Designing a minibinder for the MIB/HERC2 domain

This site on the MIB/HERC2 domain of human putative HERC2-like protein 3 posed a mixed chemical problem. Aromatic rings lay beside a polar strand, with acidic and basic side chains around them. A binder had to cover the rings while making up for the water it stripped from the polar groups.

Target sequence: SGPELAAMMKIGTRVMRGVDWKWGDQDRPPPGLGRVIGELGEDGWIRVQWDTGSTNSYRMGKEGNYDLKLAELP

Starting minibinder, 88 residues: MSKKIKKLKKEFKKKAEELLKLLYEPGAKELDKDYLEFLRHDTGEQLGVVENVDEKQSEKEKEMIEKQHEAFVDINIKKVKKVIKANQ

The binder met the site mainly through helix 3, with support from helix 4. All structures and outcomes were computed rather than measured, each effect coming from a comparison of predicted interfaces.

1. With E37→D, the modelled interface improved. This helix 3 glutamate had formed a salt bridge with target K62 while lying near the like-charged E63. Aspartate kept both relationships and also packed against K62, so the shorter acid may have fitted more snugly, although binder K33 now lay near that lysine too. The mutant became the best design so far.

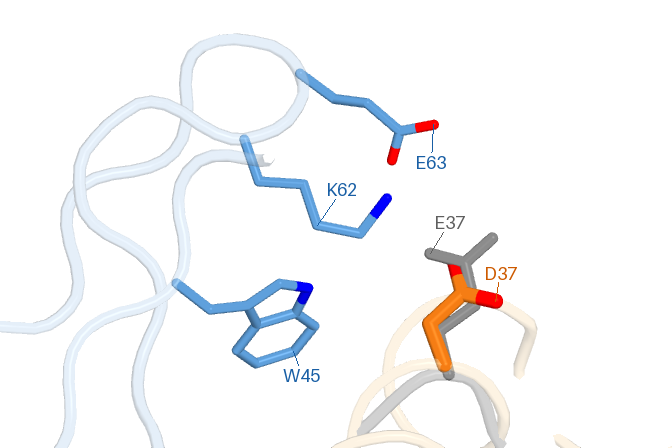
E37→D beside target W45, K62 and E63, with the old side chain gray, the new one orange and target residues blue. Dashes in these pictures mark polar contacts in a single prediction; the text counts only contacts that most of the models share.

2. Combining D32→Q, F38→T and E45→T ranked far worse, and the edits were dropped. Loop residue D32 had paired with target K22, F38 had nestled among target W23, Q26, W45 and N56, and E45 had only grazed the site. The mutant could not be placed reliably. Losing the ring was a plausible cause, but no edit was tested alone.

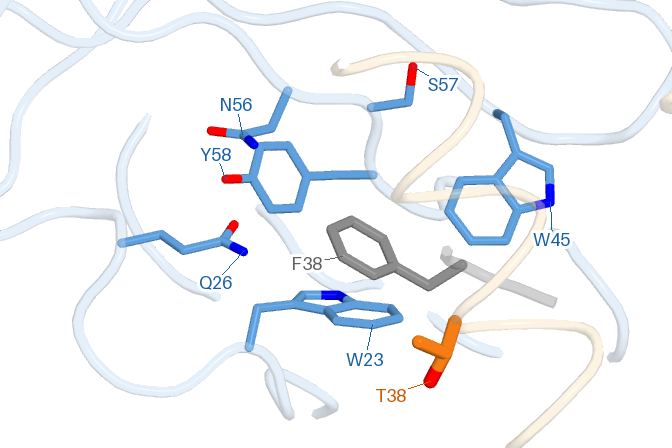
F38→T among target W23, Q26, W45 and N56.

3. H41→I alone made the modelled interface deteriorate sharply and was not kept. The helix 3 histidine had rested against target W45, whereas the mutant had no dependable binding geometry. A branched aliphatic side chain apparently could not stand in for the flat, polar ring.

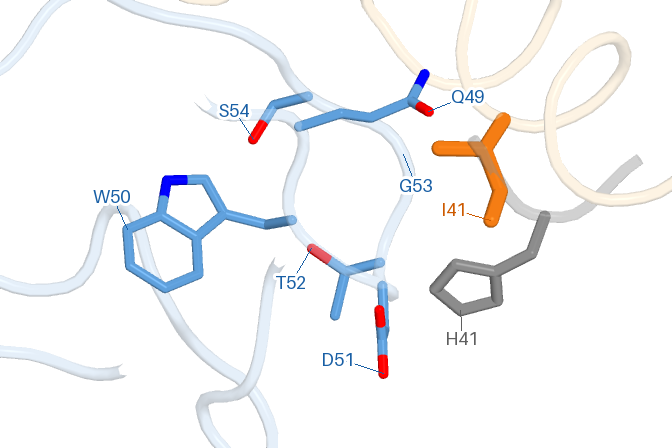
H41→I near target W50, D51 and T52, with the old binder overlaid on the new pose.

4. The pair H41→F and H69→S also ranked far worse and was set aside. Besides the histidine at target W45, it replaced one on helix 4 that had touched target S54 and hydrogen-bonded to the T55 backbone. Phenylalanine preserved a ring without histidine's nitrogens, but with two edits and an uncertain placement, its share of the loss was unknown.

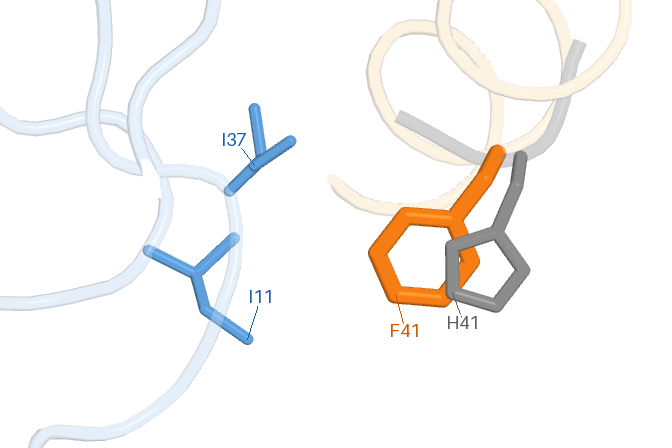
H41→F near target I11 and I37, with the old binder overlaid.

5. Together, D34→I, H41→F and Q46→T were expected to hurt greatly, and none was retained. Binder D34 had bridged target K22 and R59, while Q46 had hydrogen-bonded to target R47 and T55. No clear arrangement emerged, perhaps because polar contacts on both sides of position 41 were disturbed along with the histidine itself.

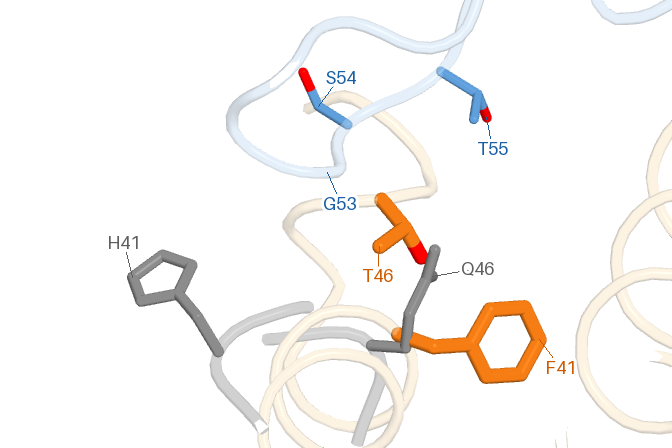
Q46→T and H41→F near target G53, S54 and T55, with the old binder overlaid.

6. A mutant carrying D32→Q, Q46→Y and Q68→Y ranked far worse and was discarded. It neutralized a partner of target K22 and put bulky rings in place of the hydrogen-bonding Q46 and of Q68, which had brushed target T52 and S54 from helix 4. Lost charge or crowding could have been responsible, but the predicted complex was too uncertain to tell.

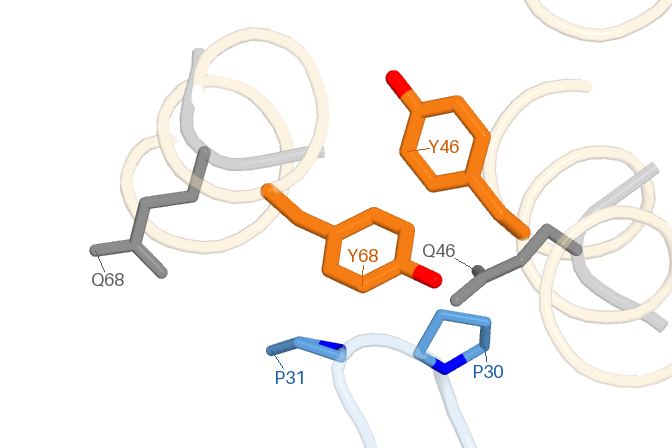
Q46→Y and Q68→Y near target P30 and P31, with the old binder overlaid.

7. F72→N probably ranked worse, so phenylalanine stayed. Its ring on helix 4 had lain against target Q26, while asparagine only skimmed S54 and N56. Binder D34 and F38 gained some packing, but this seemed insufficient to replace the ring's broad surface.

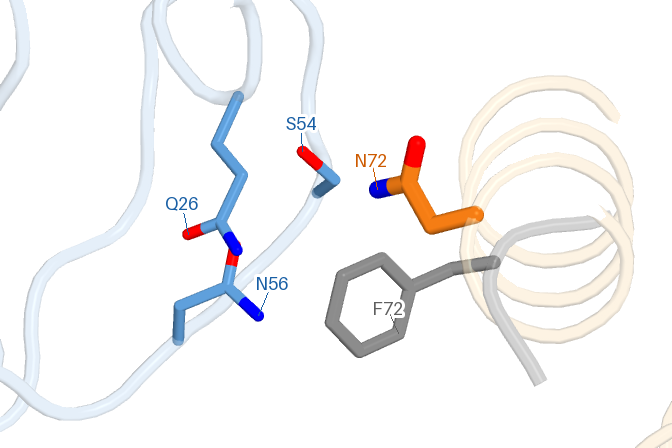
F72→N beside target Q26, S54 and N56.

8. The modelled interface deteriorated severely with Y35→L, D37→M and D42→N, and the set was rejected. Along helix 3, Y35 had leaned on target W23, D37 had paired with target K62, and D42 had hydrogen-bonded to target N56 and the S57 backbone. An aromatic ring and two negative charges went at once, leaving no trustworthy pose from which to separate their effects.

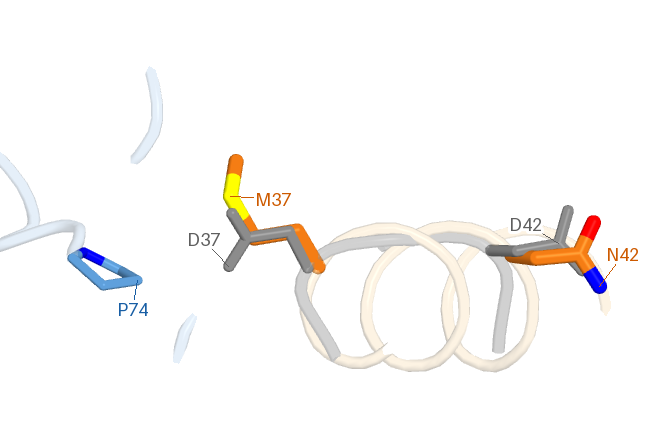
D37→M and D42→N with target P74 and the old binder overlaid.

9. K33→R left the ranking about the same. Arginine preserved the salt bridge from helix 3 to target E63 and avoided lysine's closeness to target K62. Elsewhere, binder V53 met target I37, and binder D54 paired with target R35, without a net benefit. Either positive side chain appeared adequate, and lysine was retained.

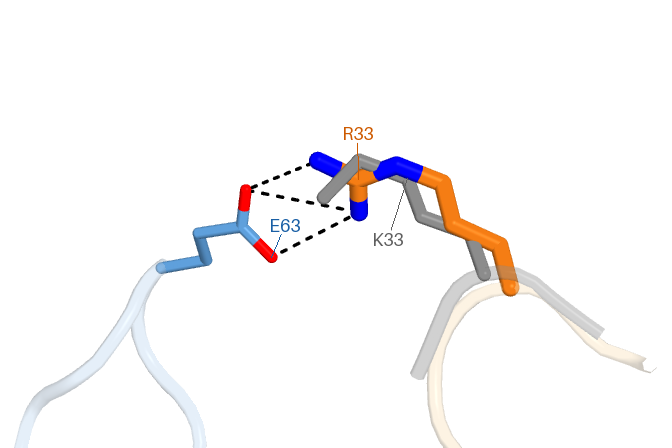
K33→R beside target E63.

10. Y35→W was expected neither to help nor to hurt, and tyrosine stayed. Both rings lay against target W23, suggesting that the smaller one already did the job. Added contacts from binder F38 to target Y58 and from binder V49 to target R47 made little apparent difference.

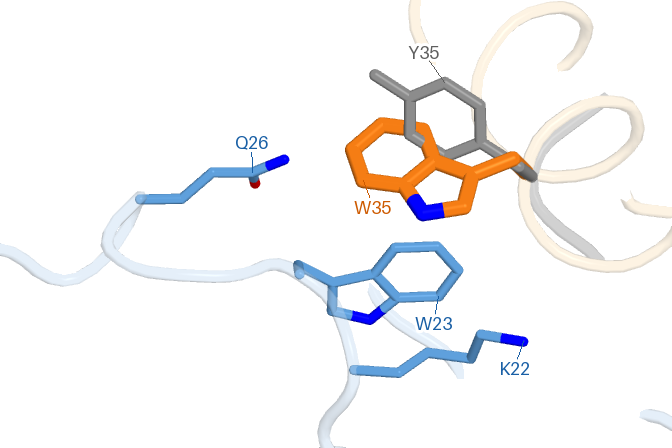
Y35→W beside target K22, W23 and Q26.

11. With K33→H, H41→T and Q68→L, the design ranked far worse and was abandoned. The edits replaced a partner of target E63, the ring against target W45 and a marginal helix 4 contact, and no reliable placement remained. The result matched earlier losses on replacing H41, although the mostly neutral histidine at position 33 could also have contributed.

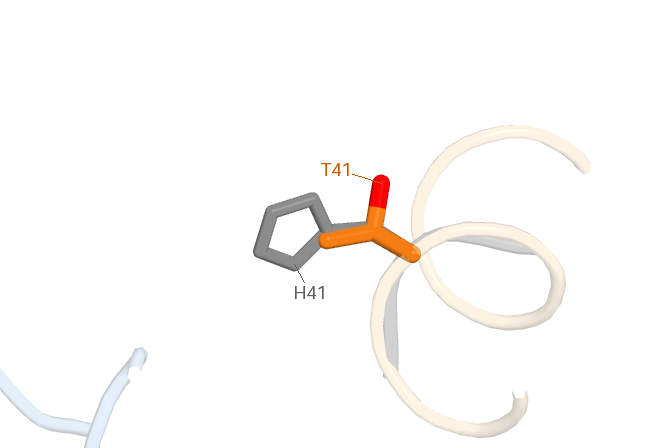
H41→T with the old binder overlaid on the new pose.

12. Q46→A with I65→V ranked worse, and neither was carried forward. Alanine could not reproduce glutamine's hydrogen bonds to target R47 and T55, while valine shortened a helix 4 side chain that had covered target G53. The mutant's own contacts could not be assigned with confidence.

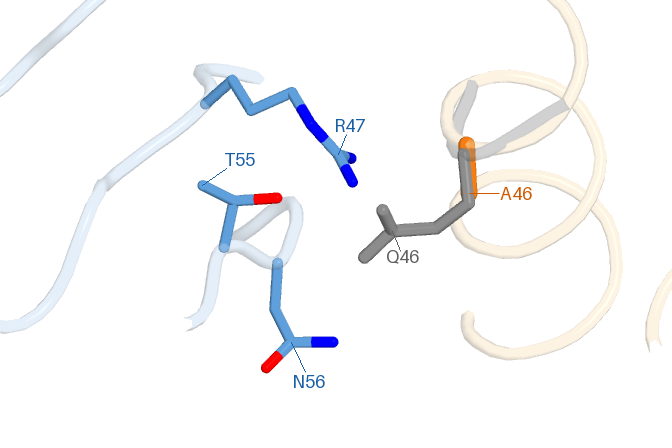
Q46→A beside target R47, T55 and N56.

13. Q46→A, this time with V49→I and Q68→D, left the modelled interface about as good as before. The hydrogen bonds of Q46 disappeared, but I49 on helix 3 pressed against target R47, which valine had scarcely reached. Binder E45 also packed there, and D68 formed a salt bridge with target R28. Gains may have offset a loss, or Q46 may have mattered little. The best design so far still carried only E37→D.

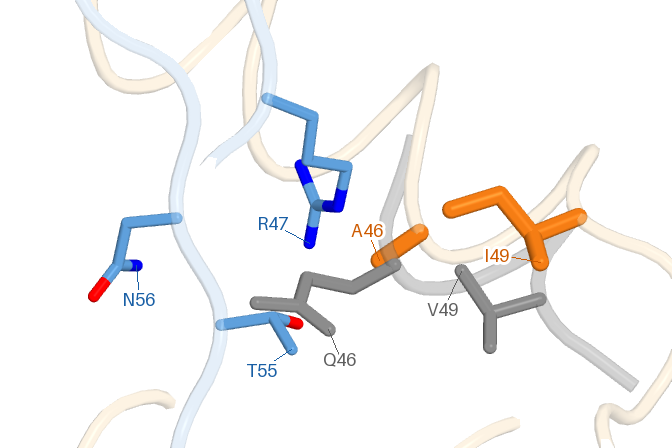
Q46→A and V49→I beside target R47, T55 and N56.

14. Introducing I65→H and Q68→H on helix 4 was expected to hurt badly, so both were dropped. The original residues had faced target T52, G53 and S54. Rigid, polar rings may have fitted poorly so near the target backbone, though there was no convincing pose to confirm this.

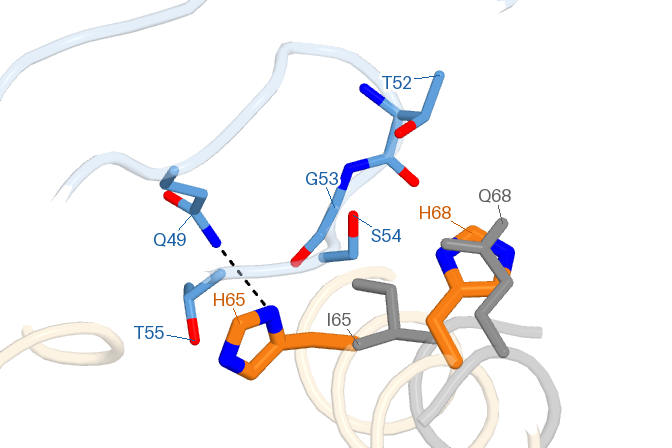
I65→H and Q68→H beside target T52, G53 and S54.

15. The single edit D37→I ranked far worse, and aspartate was kept. Isoleucine could not form the salt bridge to target K62, and the binder's position became uncertain. Since both acids had supported a defined interface, this charged neighborhood seemed to favor a carboxylate over a branched hydrocarbon.

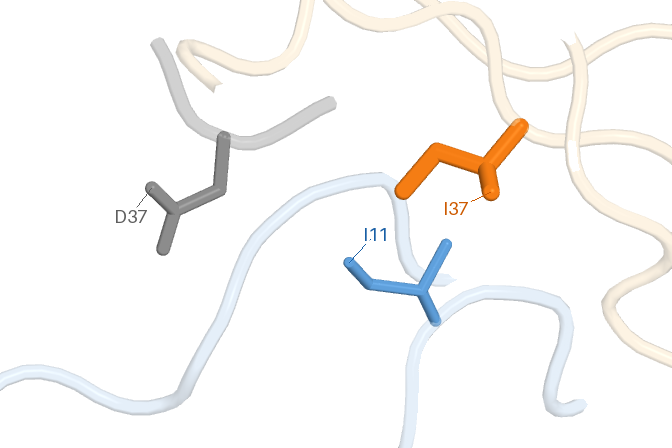
D37→I with target I11 and the old binder overlaid.

16. E18→K, D42→N and Q68→D together improved the modelled interface, giving a new best design so far. Position 18 on helix 1 had no steady target contact before or after. N42 kept the hydrogen bond to the target S57 backbone, lost the one to N56, and packed against both residues. D68 again paired with target R28, and binder F38 reached target Y58. No single edit could be credited, but D42→N was evidently tolerable here, unlike the combination in mutant 8.

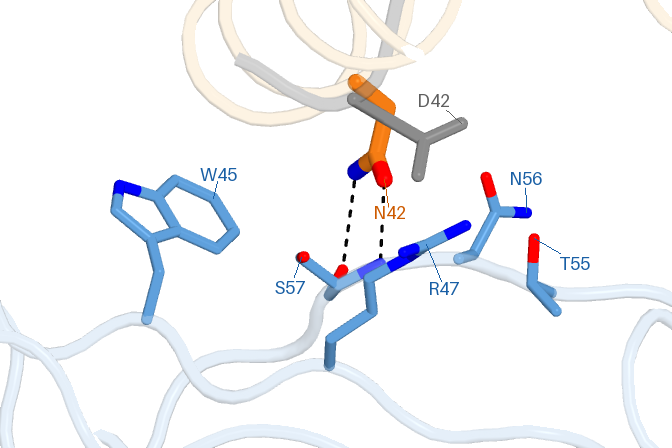
D42→N beside target R47, N56 and S57.

17. Adding H41→Y and E51→W to that design ranked worse, and both were left out. H41 had by now both touched and hydrogen-bonded to target W45. Tyrosine kept the packing and extended to target D43 and S57, but hydrogen-bonded to D43 instead. W51 on helix 3 met target R47, where glutamate had made no lasting contact. Meanwhile, binder Y35 lost target W23, and Q46 lost its bond to the target T55 backbone, suggesting that the larger rings gained contacts at the expense of existing ones.

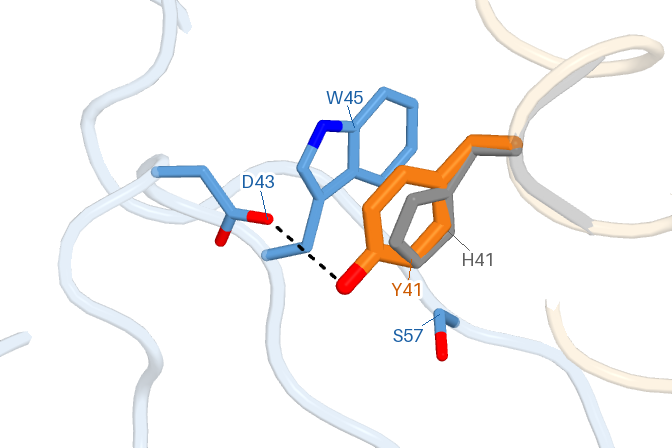
H41→Y beside target D43, W45 and S57.

18. Y24→D with V49→I ranked better, and both were kept. Neither residue at position 24 on helix 1 steadily touched the target, while isoleucine's extra carbon again turned a glancing contact with target R47 into packing. Binder D68 exchanged its salt bridge to target R28 for hydrogen bonds to the T55 side chain and backbone, and F72 settled on target N56. Binder Q46 lost its bond to that backbone, and I65 left target G53. The new packing was a plausible contributor, but neither edit was isolated.

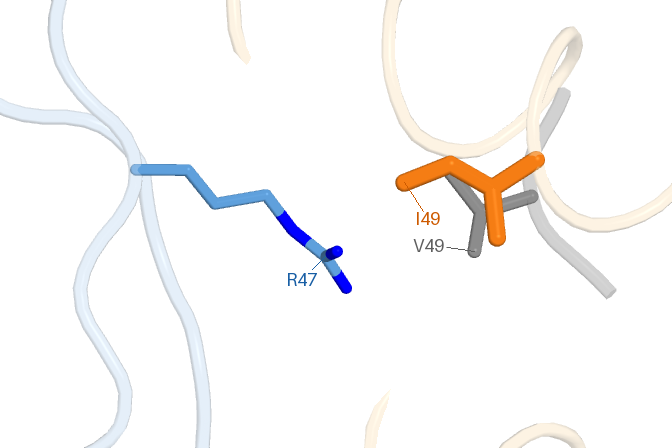
V49→I beside target R47.

Mutant 18 was the best overall. It carried E18→K, Y24→D, E37→D, D42→N, V49→I and Q68→D, and ranked far better than the start.

Final sequence: MSKKIKKLKKEFKKKAEKLLKLLDEPGAKELDKDYLDFLRHNTGEQLGIVENVDEKQSEKEKEMIEKDHEAFVDINIKKVKKVIKANQ

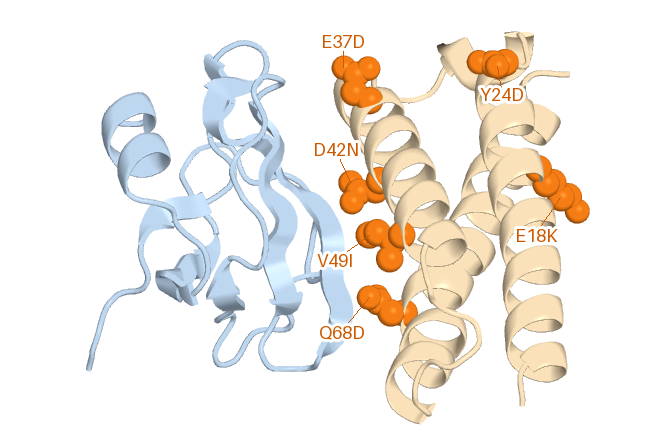
The final complex, with the target pale blue, the binder pale orange and side chains that differ from the start as orange spheres.

The predictions favored an aromatic center on binder helix 3: F38 among target W23, W45 and Y58, histidine at 41 against W45, and tyrosine or tryptophan at 35 against W23. Around it they favored complementary charges, with acids at 32 and 34 facing target K22, the latter also R59, and lysine or arginine at 33 facing E63. Aspartate was preferred at 37, although its salt bridge to target K62 was absent from the final model.

Along the target's strands, the favored binder placed N42 and E45 for hydrogen bonds to S57, with E45 and I49 engaging R47 through charge and packing. Helix 4 supplied a small acid at 68 beside target T55 and, less certainly, needed a ring at 72. The clearest things to avoid were isoleucine at 37 or 41, each costly alone. Every other mutant replacing H41 also ranked worse, as did those shrinking F38 or putting rings at 65 or 68, though those warnings rested on combined edits.